# Fitting a helical minibinder to a polyketide cyclase

A protein surface that mixes oily and polar groups poses a chemical dilemma. Covering nonpolar atoms is generally favorable, but it also strips water from neighboring polar groups, which may then need new partners. The site considered here, on a polyketide cyclase from Pseudomonadota, is such a surface, with tyrosines, leucines and prolines lying among aspartates and serines.

The target sequence, which may be one domain of the protein, is: MFQALHQHLSGEFTLPLDIDSAYPLFTPSGETLWVPDWQPQYFHPANGHTSAGMVFSTGHGGETTLWTLADYDPASYRYCYVRVTPGSRLVQVAVSCQALDAANTRVCVSYTLTGLSEAGNVAIRDFATGYHAMLAEWRSLILAWRDSTGQP

The starting design, a 68-residue minibinder, is: GLSFDEFKERYSHFKDLSFLELLYIYDVADYLEDKTKEEKKEVIEKIRKRSEKIANYLEYVIEDLENE

The two are predicted to dock like this:
């Protein structure tokens, strides 16, 4: 009998950005600025405006992943995405931002992952091993993007 | 509504906003487009508790777009 792995991972990092600059980085369009090979294909809305219930897909390594933005509250600085890689895993990605001060933001990221197959369970275990290194890399990629554009 | 490129051009005279702050205002203004006047006011005041600057710009953008 297949037993689905279920894991919750949480972590945070600080960006030297005000909260109103940090928050939009984690929309699908915002991630095009700093995530390598991030090319969302939007189904709804077709123009890719960030909105609750939006649906898009991404591809990586021969896998297609389907996403929806399940919770979107820009006044409260939160996102909750649900994404499925069919036959592999379903993932909830929650991002929240908190102002530390006028120029610095804490970004909290949590992943809740459920395996849909033995291969999906393996992918989740591998992801968990590298989770905090991934968050450190997110910070590095964002800062590299900012430095390349001359943004303060 | 406007694309973000059109939005940037229309409000290019805004000073003291980063590119990302402007993107935030764009996203919130779009989010608020189909809300009631009272709902818009509630959101703006929630933002104002954190940033009077962003709230003032957001208010201006909403009023400017509504007078089109």
């Amino acid at each position: 009998m297949f037993q689905a792995l279920h894991q919750h991972l949480s972590g945070e990092f600080t960006l030297p950005l005000d909260i109103d600059s940090a928050y939009p980085l984690f929309t699908p369009s915002g991630e095009t600025l700093w995530v390598p090979d991030w090319q969302p294909q939007y189904f709804h809305p077709a123009n890719g405006h960030t909105s609750a219930g939006m649906v898009f897909s991404t591809g990586h390594g021969g896998e297609t992943t389907l996403w929806t933005l399940a919770d979107y509250d820009p006044a409260s600085y939160r996102y909750c995405y649900v994404r499925v890689t069919p036959g592999s895993r379903l993932v909830q990605v929650a991002v929240s931002c908190q102002a530390l001060d006028a120029a610095n933001t804490r970004v909290c990221v949590s992943y809740t992952l459920t395996g849909l197959s033995e291969a999906g369970n393996v992918a989740i275990r591998d992801f968990a091993t590298g989770y905090h290194a991934m968050l450190a890399e997110w910070r590095s990629l964002i800062l590299a993007w900012r430095d390349s554009t001359g943004q303060p | 509504g406007l694309s973000f490129d059109e939005f940037k051009e229309r409000y290019s005279h805004f000073k003291d906003l980063s590119f990302l702050e402007l993107l935030y205002i764009y996203d919130v203004a779009d989010y608020l487009e189909d809300k009631t006047k009272e709902e818009k006011k509630e959101v703006i005041e929630k933002i104002r508790k954190r940033s009077e600057k962003i709230a003032n710009y957001l208010e201006y953008v909403i009023e400017d777009l509504e007078n089109e």

All structures and effects on binding described here are computed, and none has been tested by experiment. Each candidate carries one change and is compared with the parent, the best design up to that point. The starting design has no reliably modeled position on the target.

## The second and third helices

The first candidate carries R50→D in the binder's third helix and is disfavored by the calculation. The change replaces a long, positive side chain with a short, negative one. Neither version docks convincingly, so no particular contact can account for the difference.

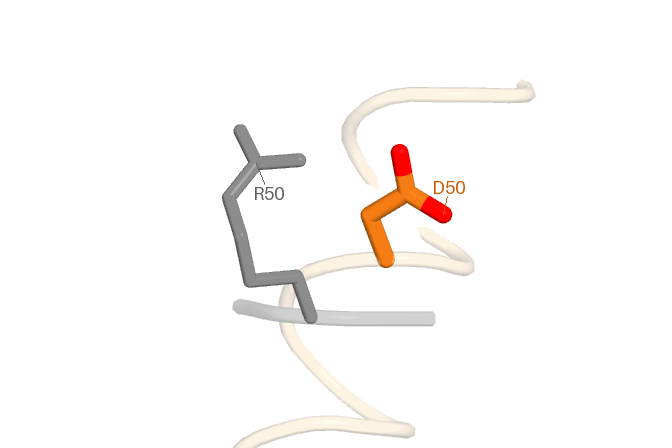
Binder change R50→D, with the parent laid onto the candidate's pose and no target residue near enough to draw; close-ups show the old side chain in gray, the new one in orange and target residues in blue. Dashes in these pictures mark polar contacts in a single prediction; the text goes by what most predictions agree on, which may be fewer bonds.

The calculation also disfavors L20→N, in the binder's second helix. Asparagine is close to leucine in size but is polar and less inclined to form a helix. The placement is again uncertain before and after, leaving the cause open.

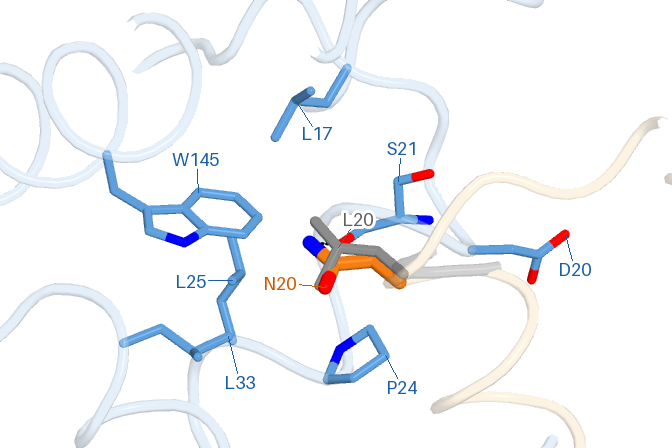
Binder change L20→N, with target residues including S21, L25 and W145.

Farther along that helix, D27→Q is strongly favored and becomes the parent. The binder now takes a defined position, in which its Q27 rests against target Y23 and Y72 and forms hydrogen bonds with target Y72 and Y79. Glutamine is longer than aspartate and uncharged, so it can plausibly reach these tyrosines without the cost of burying a carboxylate.

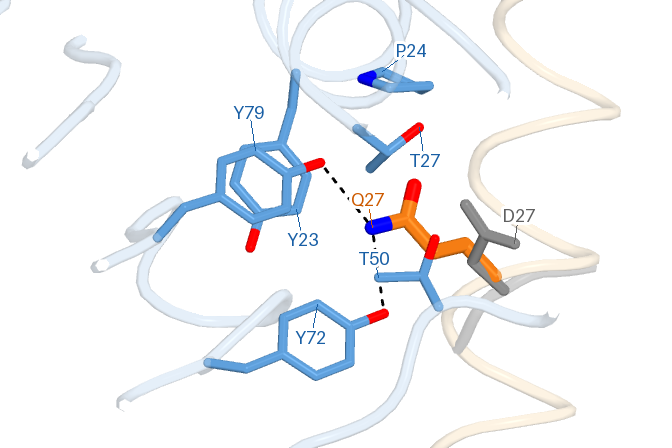
Binder change D27→Q, with target Y23, Y72 and Y79 among the residues drawn.

## The amino-terminal loop and the helical face

With S3→K, in the binder's amino-terminal loop, the calculation shows no real preference, and serine stays. Both side chains only graze target H49. The added length and charge apparently find little to engage at this edge of the interface.

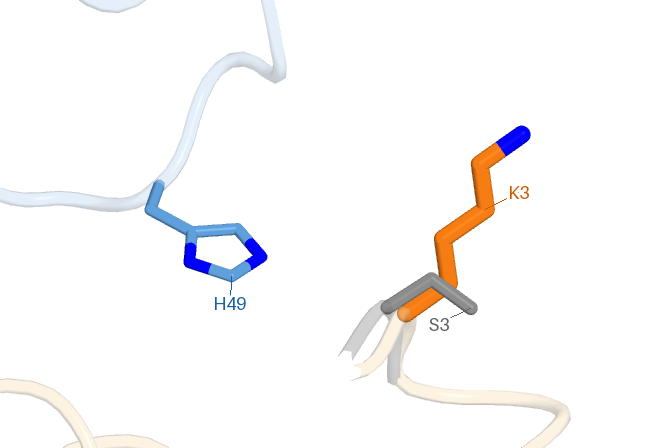
Binder change S3→K beside target H49.

Y24→W, in the binder's second helix, is strongly disfavored. The parent's tyrosine nestles among target D20, Y23, P24, P74 and Y77, making hydrogen bonds to Y77 and the backbone of P74. With tryptophan, the binder no longer has a dependable placement. The larger ring system lacks the hydroxyl and may also be too bulky, although this comparison cannot separate those effects.

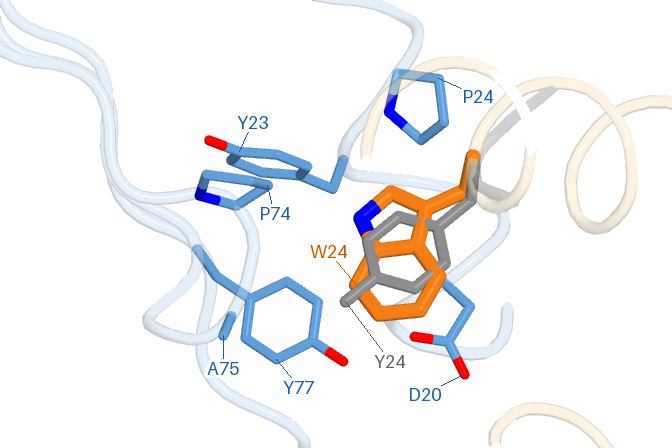
Binder change Y24→W, laid onto the parent's pose, with target D20, Y23, P24, P74, A75 and Y77.

The calculation weighs heavily against L20→Q. In the present parent, binder L20 lies against target S21, L25 and W145, a largely nonpolar patch. Glutamine leaves the docking uncertain, probably because an amide gives up favorable interactions with water and gains little from a leucine and a tryptophan in return.

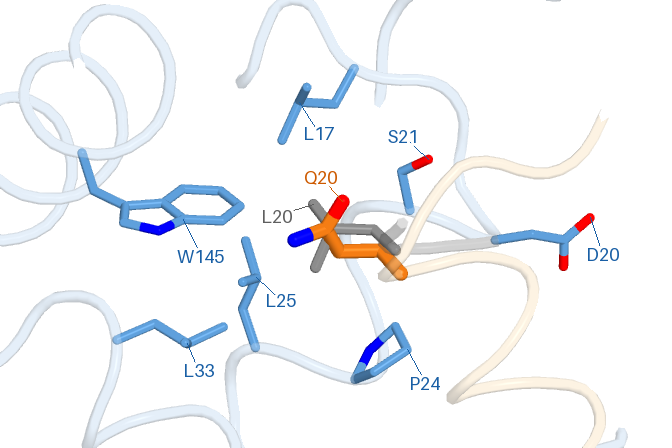
Binder change L20→Q, with target residues including S21, P24, L25 and W145.

At the neighboring binder position, E21→Y is disfavored by a wide margin. The parent's glutamate sits close to target D18, an arrangement in which like charges should repel. Tyrosine removes that charge, yet the complex loses its defined geometry. The contacts do not reveal why, though a bulky ring may fit poorly here.

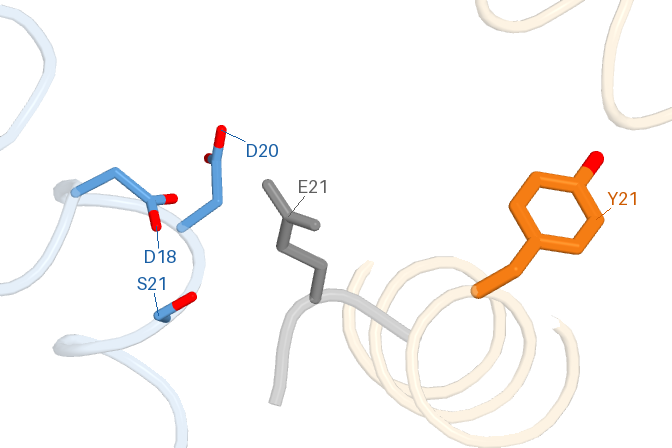
Binder change E21→Y, laid onto the parent's pose, near target D18, D20 and S21.

## Charged contacts and the nonpolar patch

R50→K keeps the positive charge on the binder's third helix and is strongly disfavored by the calculation. In the docked parent, arginine lies against target I19 and Y77, forms a salt bridge with target D20 and makes a hydrogen bond to Y77. Lysine retains only the packing against Y77.

The effects extend across the interface. Binder L2 loses its backbone hydrogen bond to target H49, binder F19 leaves target W145, and binder Q27 shifts from target Y23 to P24, while binder I54 gains contact with target D20. Charge alone is evidently insufficient: arginine's reach and its flat guanidinium group probably let it engage the aspartate and tyrosine together.

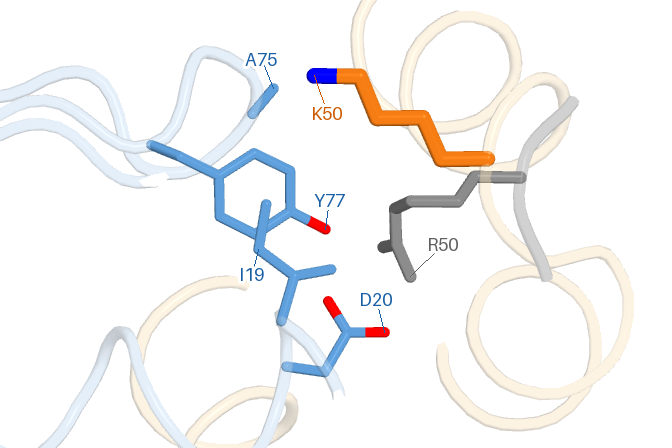
Binder change R50→K, with target I19, D20, A75 and Y77.

A large setback follows L20→Y, which the calculation disfavors. The binder leucine's fit against target S21, L25 and W145 gives way to an unreliable placement. Tyrosine offers ample nonpolar surface, but it is longer, flat and tipped with a hydroxyl, so this patch seems to select for shape as well as oiliness.

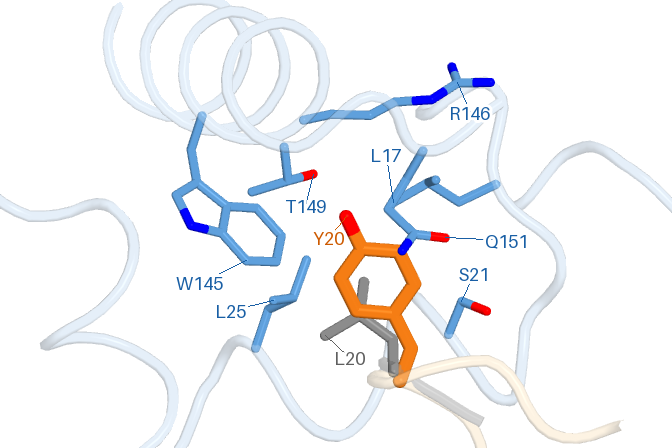
Binder change L20→Y, with target residues including L17, S21, L25 and W145.

The calculation favors E21→Q, and this candidate becomes the parent, carrying D27→Q with it. Where the binder's glutamate faced the like charge of target D18, glutamine packs against that aspartate and forms a hydrogen bond with it. The amide preserves the side chain's shape while turning a likely repulsion into an attraction. Since tyrosine also removes the charge but fares badly, size and hydrogen-bond geometry appear to matter too.

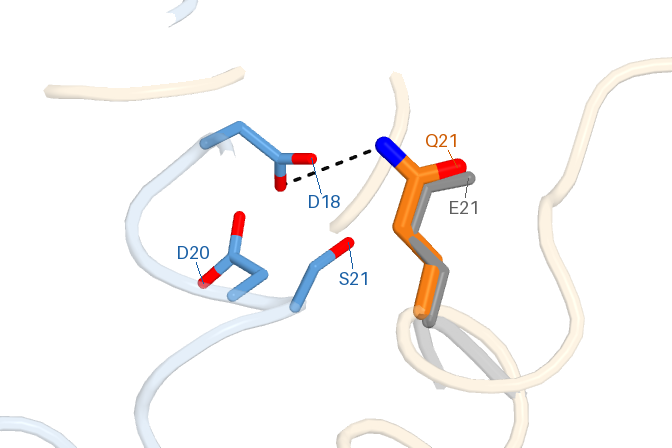
Binder change E21→Q, with target D18, D20 and S21.

## The tyrosine cluster and its surroundings

Q27→R is disfavored by the calculation. The binder side chain gives up glutamine's contacts with target Y23, Y72 and Y79, instead resting on target T27 and T50 and forming hydrogen bonds with target T27 and S29. Binder Y26 also gains packing against target H49. These new interactions apparently do not repay the loss of the tyrosine cluster.

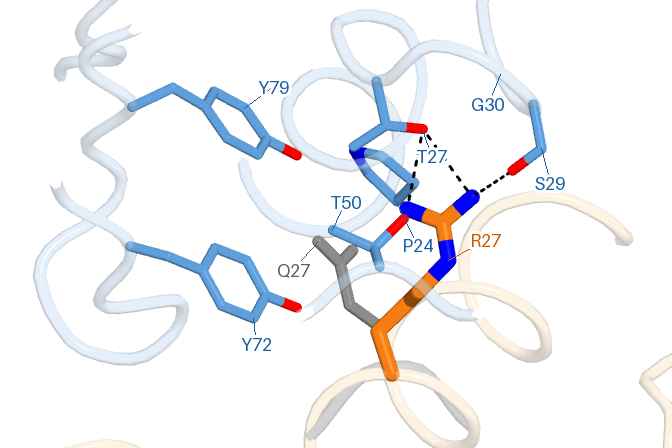
Binder change Q27→R, with target residues including T27, S29, T50, Y72 and Y79.

The parent is likewise favored over Q27→Y. The new ring lies against target P24, T27 and T50 and makes hydrogen bonds to target T27 and S29, while glutamine's contacts with the tyrosines disappear. Arginine and tyrosine differ chemically yet end up in much the same place, suggesting that both are too large for the space glutamine occupies.

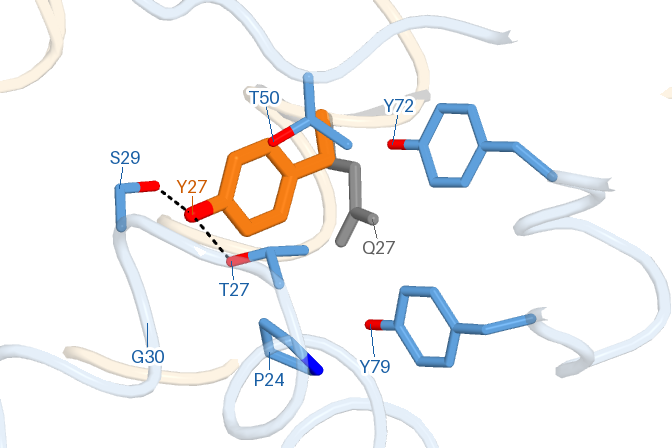
Binder change Q27→Y, with target residues including P24, T27, S29, T50 and Y72.

L20→D is heavily disfavored. The binder gives up leucine's packing against target S21, L25 and W145, and no trustworthy arrangement emerges. Burying a carboxylate on this patch is expected to be costly. Asparagine, glutamine, tyrosine and aspartate all trail leucine in their respective comparisons, consistent with a need for a compact hydrocarbon side chain.

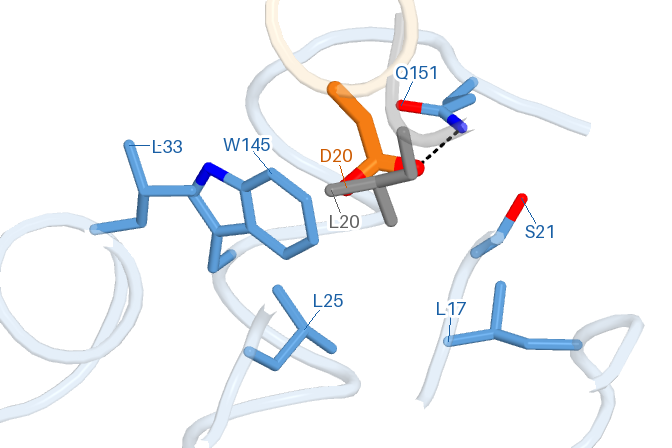
Binder change L20→D, with target residues including S21, L25, L33 and W145.

In the binder's third helix, the calculation disfavors K46→N. Lysine stretches along target A75 and forms a hydrogen bond with target S76, whereas asparagine keeps no consistent contact. It is probably too short to reach this target loop. Binder Y26 gains packing against target H49, but that does not offset the loss.

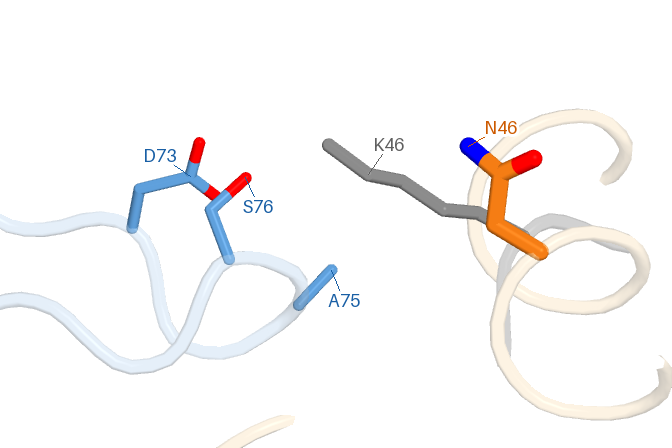
Binder change K46→N, with target D73, A75 and S76.

Q27→M is neither favored nor disfavored to any clear degree, so the parent keeps its glutamine. Methionine loses the hydrogen bonds to target Y72 and Y79, but maintains packing against target Y23 and Y72 and adds contact with target P24 and T27. Extra packing may therefore substitute for hydrogen bonding here. Unlike aspartate, arginine and tyrosine, both glutamine and methionine are uncharged, flexible and of intermediate length.

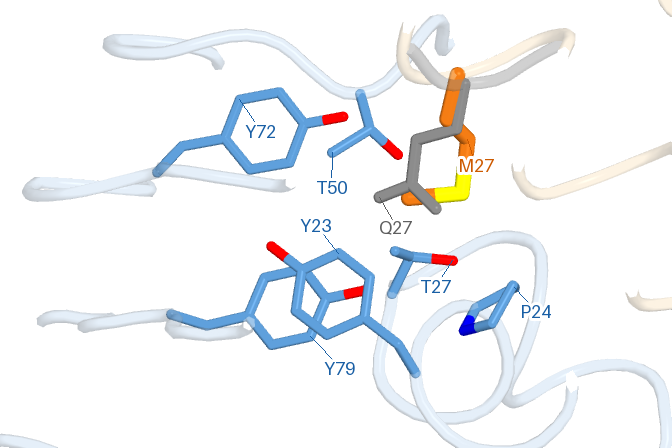
Binder change Q27→M, with target Y23, P24, T27, T50, Y72 and Y79.

For V43→I, in the binder's third helix, the calculation is essentially indifferent, and valine is retained. Either residue only brushes target A75, so the extra carbon seems to bury little additional surface.

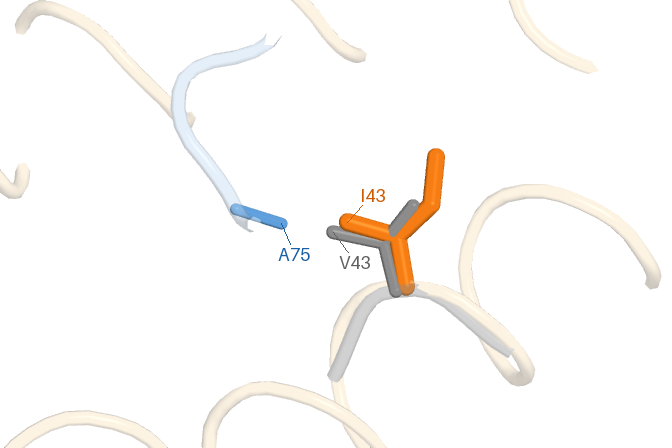
Binder change V43→I beside target A75.

## What this target asks of a binder

The best design combines D27→Q and E21→Q. It is strongly favored over the starting design, and its interface is predicted with confidence.

Its sequence is: GLSFDEFKERYSHFKDLSFLQLLYIYQVADYLEDKTKEEKKEVIEKIRKRSEKIANYLEYVIEDLENE

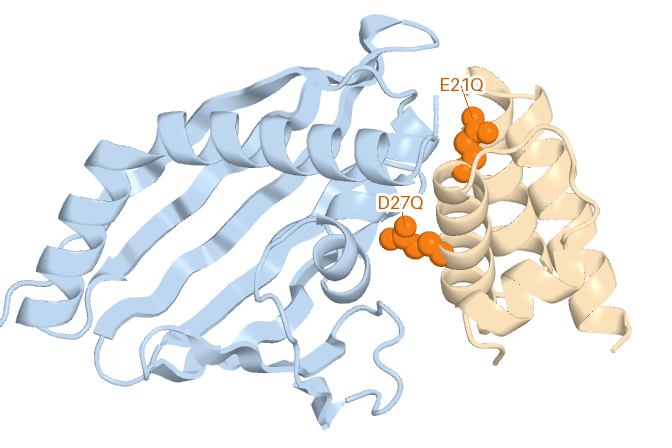
The whole complex, with the target in pale blue, the binder in pale orange and the changed side chains, Q21 and Q27, as orange spheres.

The predictions favor an interface carried mainly by the binder's second helix. Position 20 is best served by leucine against target L25 and W145, and position 24 by tyrosine, whose ring and hydroxyl engage the pocket around target P74 and Y77. Position 27 suits an uncharged, flexible residue, glutamine or methionine, lying against target Y23 and Y72. At position 21, glutamine supplies a neutral hydrogen-bonding partner for target D18.

On the binder's third helix, the predictions favor arginine at position 50, bridging target D20 and Y77, and the reach of lysine at position 46 toward target S76. Binder F19, L23, V28 and Y31 add packing, and L2, S18, Y26 and D30 add hydrogen bonds, though their importance is not tested individually. Positions 3 and 43 tolerate the changes tried.

The calculations argue against aspartate at binder position 27 and glutamate at 21, polar residues at 20, larger rings in place of the favored residues at 20, 21, 24 or 27, arginine at 27, and shorter side chains at 46 or 50.